Tuning an antibody Fv against a bacterial DNA glycosylase

The target was a putative bacterial 3-methyladenine DNA glycosylase, possibly just one domain of the full protein. Its site combined strands, loops and short helices, with a mix of aromatic, aliphatic and charged side chains.

Target sequence: MAAIRRTDLARSASVVAPWLLNKLLVSTVDGRTVAGRIAEVEAYEQDDPASHTFGGRTARNEVMFGRAGHLYVYLSYGIHFCANVVTGPEGSGEAVLIRSVAIESGLDDAAARRGDRPRRELSNGPGKLCQAFGVGLPHDGADLLAGGPVRLLDDGVAPPPHPLVGPRIGISKGVDTPWRFRVPAEGPTT

Starting Fv: VH: EVQLVESGGGLVQPGGSLRLSCAASGFNFSDEAMHWVRQATGKGLEWVSGISGEDDMYYPDSVKGRFTISRENAKNSLYLQMNSLRAGDTAVYYCARIRMYTRYEAFGFDVWGQGTTVTVSS VL: DIQMTQSPSTLSASVGDRVTITCRASQSVKDYLAWYQQKPGKAPKLLIYKDSTLFSGVPSRFSGSGSGTEFTLTISSLQPDDFATYYCKQDYDQPTFGQGTKVEIK

Computed backbone of the complex, before any changes:
Amino acid sequence: MAAIRRTDLARSASVVAPWLLNKLLVSTVDGRTVAGRIAEVEAYEQDDPASHTFGGRTARNEVMFGRAGHLYVYLSYGIHFCANVVTGPEGSGEAVLIRSVAIESGLDDAAARRGDRPRRELSNGPGKLCQAFGVGLPHDGADLLAGGPVRLLDDGVAPPPHPLVGPRIGISKGVDTPWRFRVPAEGPTT
Amino acid sequence: EVQLVESGGGLVQPGGSLRLSCAASGFNFSDEAMHWVRQATGKGLEWVSGISGEDDMYYPDSVKGRFTISRENAKNSLYLQMNSLRAGDTAVYYCARIRMYTRYEAFGFDVWGQGTTVTVSS
Amino acid sequence: DIQMTQSPSTLSASVGDRVTITCRASQSVKDYLAWYQQKPGKAPKLLIYKDSTLFSGVPSRFSGSGSGTEFTLTISSLQPDDFATYYCKQDYDQPTFGQGTKVEIK
Repeated sequence: MAAIRRTDLARSASVVAPWLLNKLLVSTVDGRTVAGRIAEVEAYEQDDPASHTFGGRTARNEVMFGRAGHLYVYLSYGIHFCANVVTGPEGSGEAVLIRSVAIESGLDDAAARRGDRPRRELSNGPGKLCQAFGVGLPHDGADLLAGGPVRLLDDGVAPPPHPLVGPRIGISKGVDTPWRFRVPAEGPTT
Repeated sequence: EVQLVESGGGLVQPGGSLRLSCAASGFNFSDEAMHWVRQATGKGLEWVSGISGEDDMYYPDSVKGRFTISRENAKNSLYLQMNSLRAGDTAVYYCARIRMYTRYEAFGFDVWGQGTTVTVSS
Repeated sequence: DIQMTQSPSTLSASVGDRVTITCRASQSVKDYLAWYQQKPGKAPKLLIYKDSTLFSGVPSRFSGSGSGTEFTLTISSLQPDDFATYYCKQDYDQPTFGQGTKVEIK
């Protein structure tokens, strides 16, 4: 298993986002290990009207201006947490939102946190994956590369060479910017 | 014009059930997170449920396991199924919307309905 | 749960007075703080979000300040339309409201 370097994440969010596809998100929160592959992401850069940092640094978004590889966690719509990987050089307010993770281990613990929802619904949305992985307010600002309870790892599975690319979801500004990236579906057609 | 209209309130005995509805108009309902907030007579406001545009459902411990939020996007409708009702559930129930201005910035509850009254009494 | 405590519970004031309402959180909520106005028999109205940002159409005599655990709503010169109950709310975690502050005519 190769270490992800901070310099890998210090690039612009739109470059880092597709590169994060198929990387492993690992949680040991509350002594429960849940791990899975990042399957859908969105990029946000500071000069983008959809980004919180478009208006500059605030108490809310301060983590986004920090070192790459830190987690930015916030409550969206007043109901669910969203987890973002901080990218770019320190002082640049940019990040990648993790929207979907394909869980590979810890399914029982993820299901317990999700109220025993079907496997397909455990982590196929930004709030769902935070709940499944136990990610919330205590993890805002956490360093994903420092061996803490929430980690980003590379086991050699490459990002897809041709990710699905499209507009971002759930925003009212910058609606045409094609910075949502997904692992293409693979599987039997039935 | 953006509107939310609640219905389905009434008198019910403890242990009973009631289903509230909220009809939405004037915005793209399927994209928005929707909420129920209640207020007992002479008391403050209490959030009791939320549902995302992706149908993720959330509840505080006070109603978890007894209340179920749902939505029908084709009908622009939000629902609250309330089971095992208690006297402490007596309140005016509002449906409300929170919108995200950016990925990270919300307006708060920017649109509310008029409320529907639920009375749980033996 | 994050508890929100408002003070005072009731406040008597005259038209033209400067009114200050405080809200304390049991832990930091950063800037995830909103203020609402409610008149009897009516739904709440949003006044301020992100601790100090005025919602569209709200008069400039309303202002919010503070961060973290302590927040203040100020009405710089009270008007007759401002006699109401005011609530703070955090949404740093699951939403919780303060118990309310009633502003009454003196």

All structures and outcomes here came from computation, and none was measured at the bench. H: and L: mark the binder's heavy and light chains, and residues without a prefix belong to the target. Numbering runs sequentially along each chain rather than following an antibody scheme.

Round 1. The H:A33M + H:M100I variant was predicted to bind the target worse than the starting design. Both original residues, in CDR-H1 and CDR-H3 respectively, had packed against Y77, and the variant had no reliable pose. A long methionine or a branched isoleucine may have crowded the ring, but the two effects could not be separated.

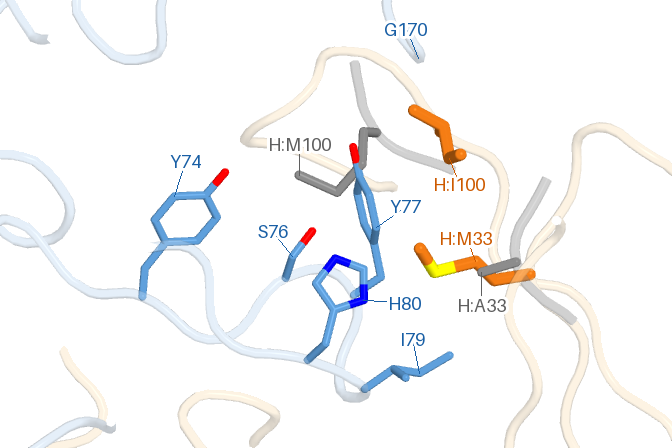
H:A33M + H:M100I near Y77, I79 and H80, with old side chains in gray, new ones in orange and target residues in blue. Dashes in these pictures mark polar contacts in a single prediction; the text counts only contacts that most of the models share.

Round 2. With H:M100I + H:Y104M + L:D31T engineered in, the Fv was modelled as a looser partner. H:Y104 in CDR-H3 had rested on Y44, S51, H52 and Y74, while L:D31 in CDR-L1 had formed a salt bridge with R60. The variant, lacking both that ring and that charge, could not be placed with confidence. H:M100I had now featured in two losses, though never alone.

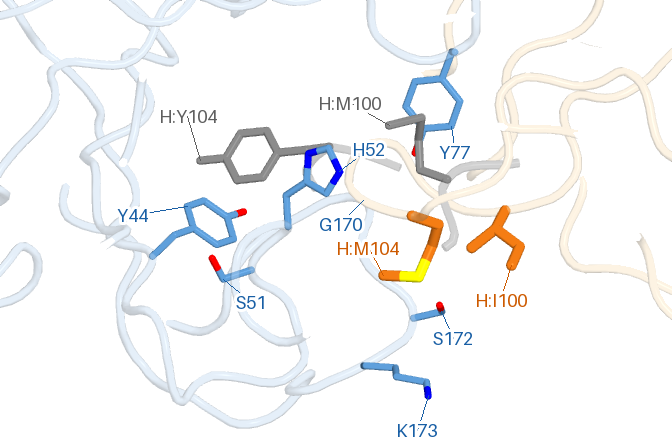
H:Y104M and H:M100I laid onto the earlier design's pose, near Y44, H52 and Y77.

Round 3. Should H:I98H be adopted, the prediction ran, the target would be held more weakly. The CDR-H3 isoleucine had packed on Y77, and histidine left no dependable pose. A flat, polar ring was probably a poor replacement for an aliphatic contact here.

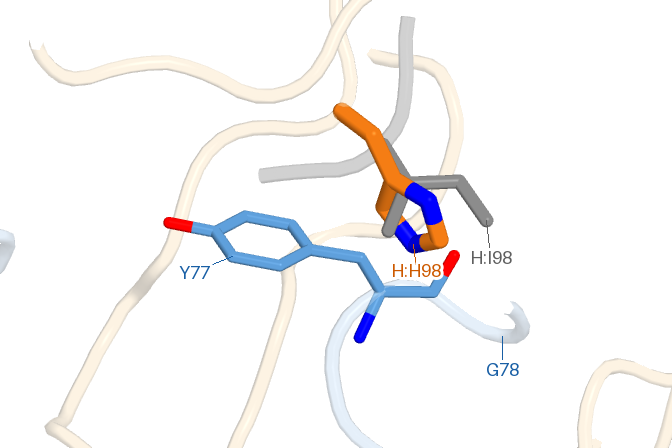
H:I98H beside Y77 and G78.

Round 4. L:D31N left predicted affinity about where it was. Asparagine still packed on R60 and traded the salt bridge for a hydrogen bond, suggesting that a polar group of the same size could stand in for the charge. The starting design remained the running best.

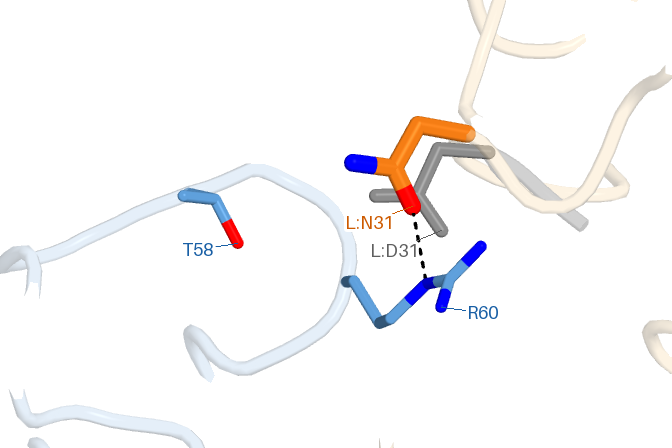
L:D31N beside T58 and R60.

Round 5. The H:I98M + L:D91K variant was computed to bind worse. H:I98 had lain against Y77, and L:D91 in CDR-L3 had only grazed L75. No trustworthy pose emerged, so either the longer, more flexible methionine or the charge reversal could have been responsible.

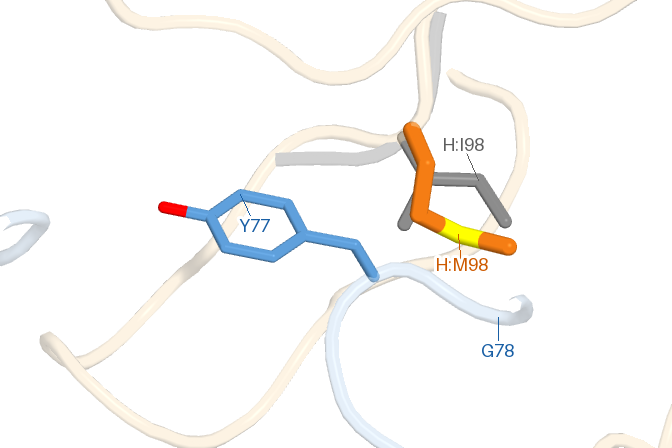
H:I98M laid onto the earlier design's pose, near Y77 and G78.

Round 6. Introducing H:G53P gave the target a tighter predicted partner. The CDR-H2 glycine had made no consistent contact, whereas proline packed on Y77. Proline sits well against aromatic rings and may also have stiffened the loop. This became the running best.

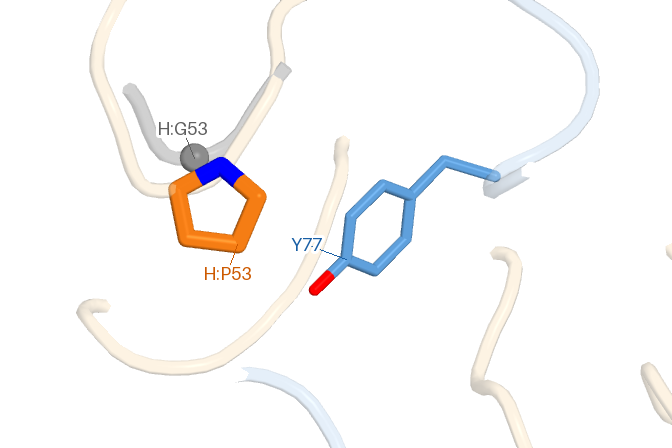
H:G53P beside Y77.

Round 7. With H:R103M + H:Y104H + L:D93I, the target was expected to be held about equally tightly. In CDR-H3, H:R103 had made a salt bridge with E42 and a hydrogen bond to Y44, but sat near the like-charged R99. Methionine instead packed on Y44, S51, H52 and Y74, with a backbone hydrogen bond to Y74. H:H104 only brushed H52, where tyrosine had packed, and L:I93 in CDR-L3 leaned on F81 in place of L137. New packing seemed to offset lost polar contacts, and nothing was carried forward.

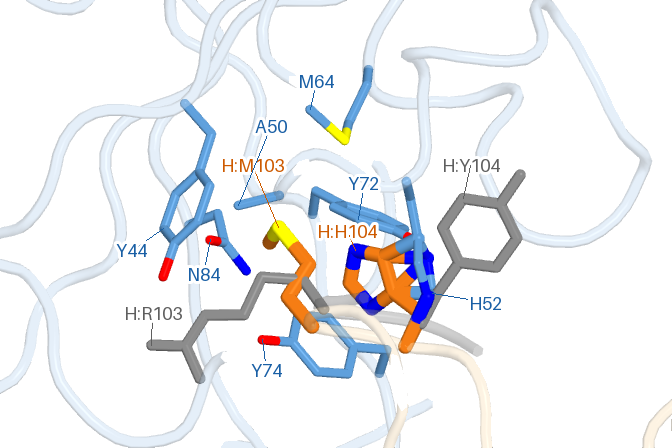
H:R103M and H:Y104H near Y44, H52 and Y74.

Round 8. H:D56H weakened predicted affinity. This CDR-H2 aspartate had formed a salt bridge with R114 and packed on K128, and without it the pose became uncertain. Those two basic neighbors likely favored an acid over a bulkier, mostly neutral ring.

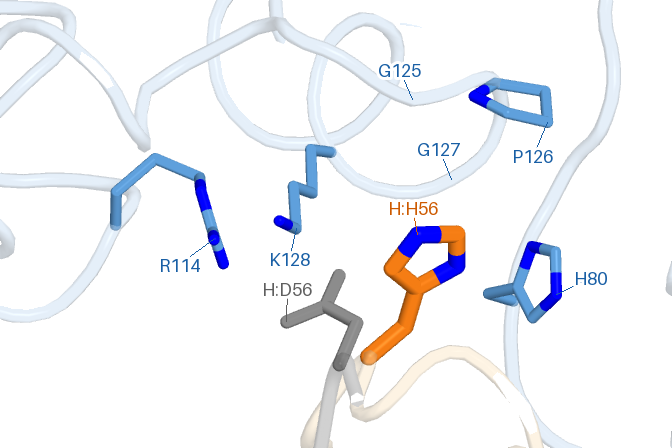
H:D56H near H80, R114 and K128.

Round 9. The H:E54R + H:F107D + L:K30R variant was predicted to bind better and became the running best. In CDR-H2, H:R54 packed on I169, which glutamate had merely skimmed. Neither residue at H:107 in CDR-H3 made steady contact, and L:R30 in CDR-L1 preserved the salt bridge to D140. Elsewhere, L:Y32 gained packing on L75 and L137, while H:H35 lost its hydrogen bond to the Y77 backbone and H:R103 lost its pairing with E42 and its closeness to R99. No single substitution could be credited.

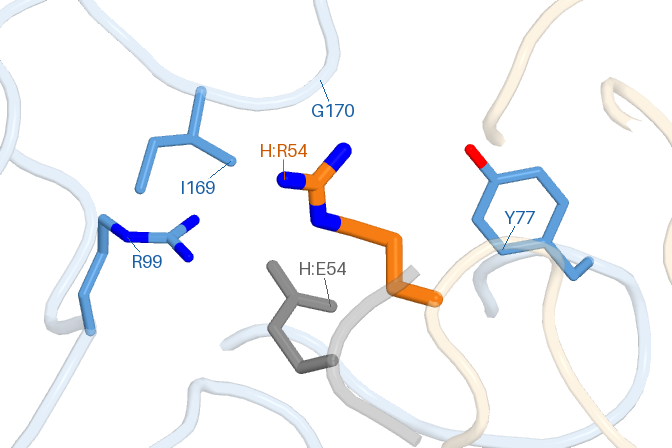
H:E54R near Y77, R99 and I169.

Round 10. Built into that design, L:D31E + L:D93S made for a looser partner in the model. Glutamate packed on R60 without forming the salt bridge, and serine, like the aspartate before it, hardly reached F81. Since asparagine had been tolerated at L:31, extra length may have spoiled the polar contact, although L:D93S could also have contributed.

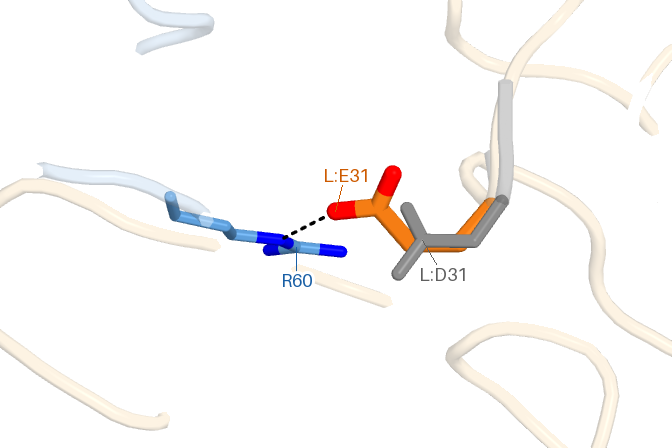
L:D31E beside R60.

Round 11. Adopting H:G108E was expected to hold the target more tightly, and it gave the next running best. Neither glycine nor glutamate at this CDR-H3 position steadily touched the target, so any benefit was presumably indirect, perhaps through loop shape. H:E105 gained a hydrogen bond to T58 and a backbone one to R60, H:H35 regained its bond to the Y77 backbone, and H:M100 came off Y77.

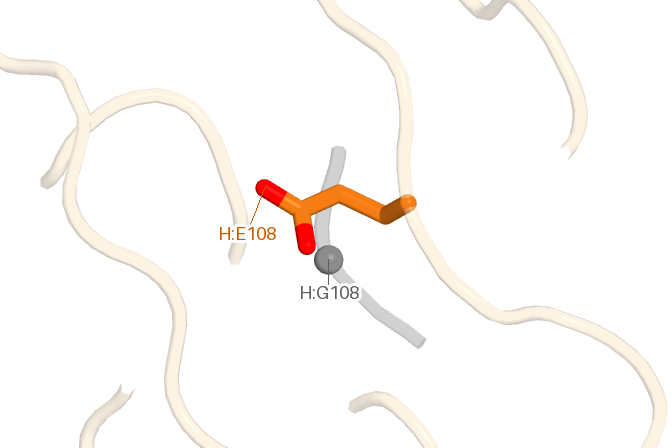
H:G108E, with no target residue close enough to be drawn.

Round 12. H:D107A lowered computed affinity. In the running best, this aspartate had come to pack on Y77 and G78 and hydrogen bond to their backbone. Alanine kept only the Y77 packing. H:E105 also lost its bonds to T58 and R60, and H:Y58 left Q131. The carboxylate had probably helped anchor CDR-H3.

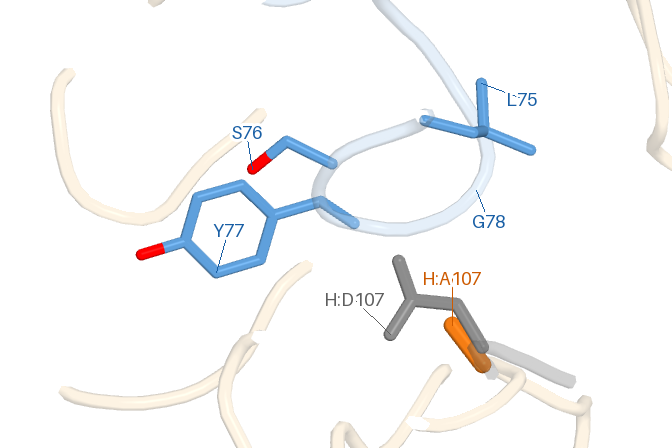
H:D107A near L75, S76, Y77 and G78.

Round 13. The H:I51V + H:R54K + L:Y32V variant was predicted to bind about as well, in a shifted pose. In CDR-H2, H:51 stayed at the fringe of I79, and H:K54 grazed I169 without the arginine's proximity to R99. In CDR-L1, L:V32 kept R60 but lost L75 and L137. New backbone hydrogen bonds from H:M100 and H:Y101 to S172, plus a restored H:R103 salt bridge with E42, may have made up for losses there and at T58, G78 and Q131. The running best stood.

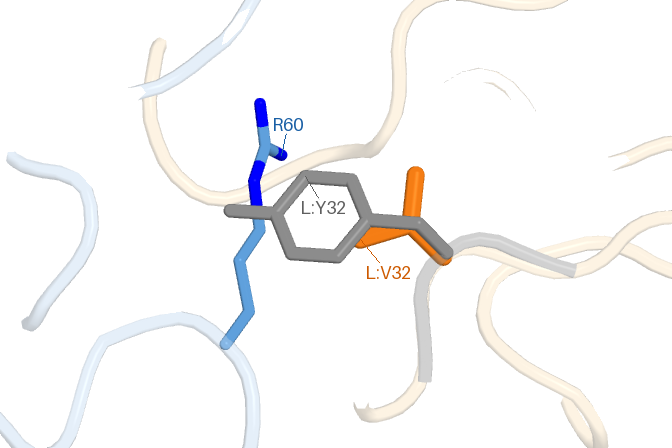
L:Y32V beside R60, with the old binder laid onto the new pose.

Round 14. With H:M57A + L:D91Q engineered in, the target had a tighter predicted partner, which became the running best. The CDR-H2 methionine had only brushed R114 and R117, and alanine made no steady contact. L:Q91 retained L75, added packing on G78 and hydrogen bonded to its backbone, while H:S52 picked up Y77. The longer neutral amide plausibly helped, but it was not tested alone.

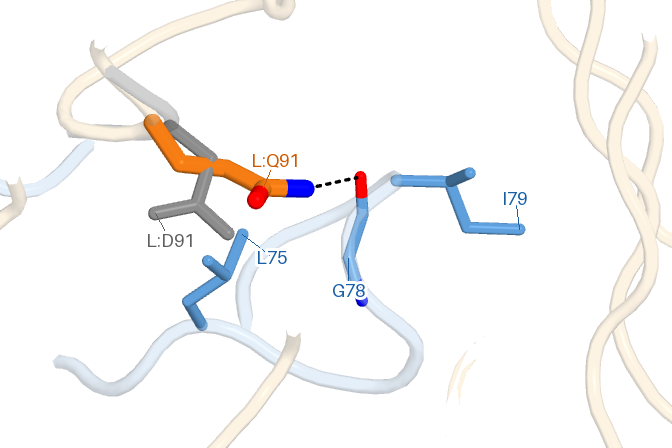
L:D91Q near L75, G78 and I79.

Round 15. With L:Y92V adopted, the modelled hold on the target was weaker. This CDR-L3 tyrosine had covered L137 and P138 and hydrogen bonded to the L137 backbone. Valine kept only the L137 packing, apparently lacking the reach and polar tip needed for the rest.

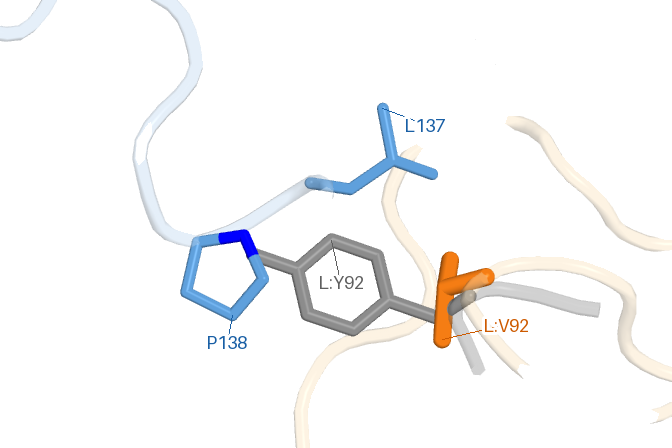
L:Y92V beside L137 and P138.

Round 16. H:S52N + H:I98V + L:P95I improved predicted affinity and was kept. H:N52 in CDR-H2 stayed on Y77 and added a hydrogen bond to H80. H:V98 held Y77 but gave up G78, and L:95 in CDR-L3 remained marginal to G78. H:Y58 gained G127, while L:Q91 lost its G78 contacts. The H80 bond was a plausible contributor, though no variant isolated it.

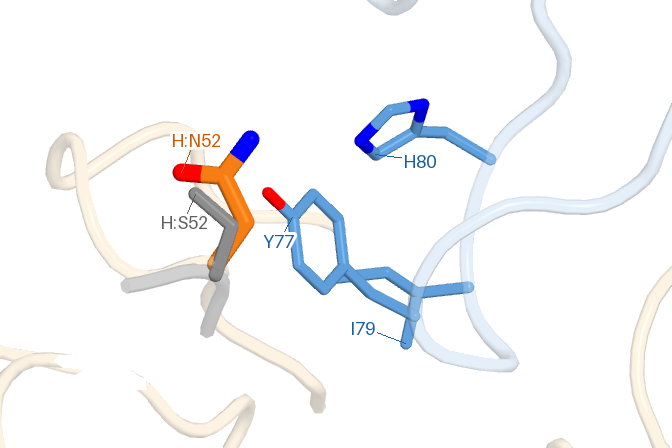
H:S52N near Y77, I79 and H80.

That last design was the overall best, with a confidently modelled interface and far better predicted binding than the start. It carried the substitutions from rounds 6, 9, 11, 14 and 16.

Final Fv: VH: EVQLVESGGGLVQPGGSLRLSCAASGFNFSDEAMHWVRQATGKGLEWVSGINPRDDAYYPDSVKGRFTISRENAKNSLYLQMNSLRAGDTAVYYCARVRMYTRYEADEFDVWGQGTTVTVSS VL: DIQMTQSPSTLSASVGDRVTITCRASQSVRDYLAWYQQKPGKAPKLLIYKDSTLFSGVPSRFSGSGSGTEFTLTISSLQPDDFATYYCKQQYDQITFGQGTKVEIK

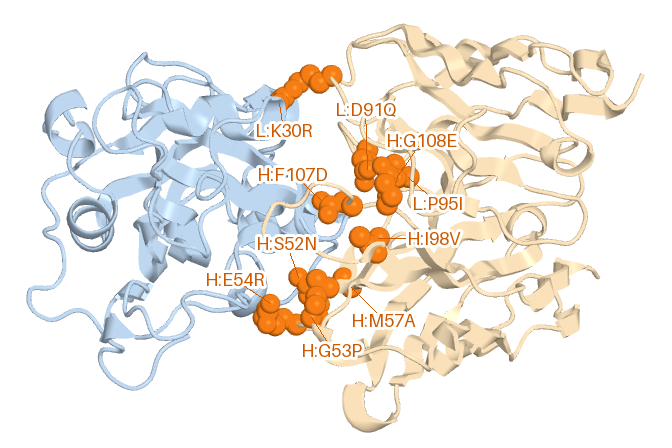
The whole final complex, with the target in pale blue, the binder in pale orange and side chains that differ from the start as orange spheres.

For this target, the predictions favored surrounding Y77 with compact side chains (H:A33, H:N52, H:P53 and H:V98), with H:H35 bonding to its backbone and H:N52 to H80. Tyrosines suited the broader patches: H:Y58 on I79 and H80, H:Y104 on H52 and Y74, and L:Y92 on L137 and P138. L:Y32 also covered L75 and L137, though a variant without it broke even.

The favored charge pairings were an acid at H:56 for R114 or, in the final design, K128, a base at L:30 for D140, and aspartate or asparagine at L:31 for R60. H:D107 and H:E108 were both worth keeping, although in the final pose the former only packed on L75 and the latter had no listed contact, so their value may have lain in shaping CDR-H3.

The predictions argued most clearly against histidine at H:56 or H:98, alanine at H:107 and valine at L:92. Methionine at H:33 or H:98, isoleucine at H:100, lysine at L:91 and glutamate at L:31 also deserved caution, though they fared worse only alongside other substitutions.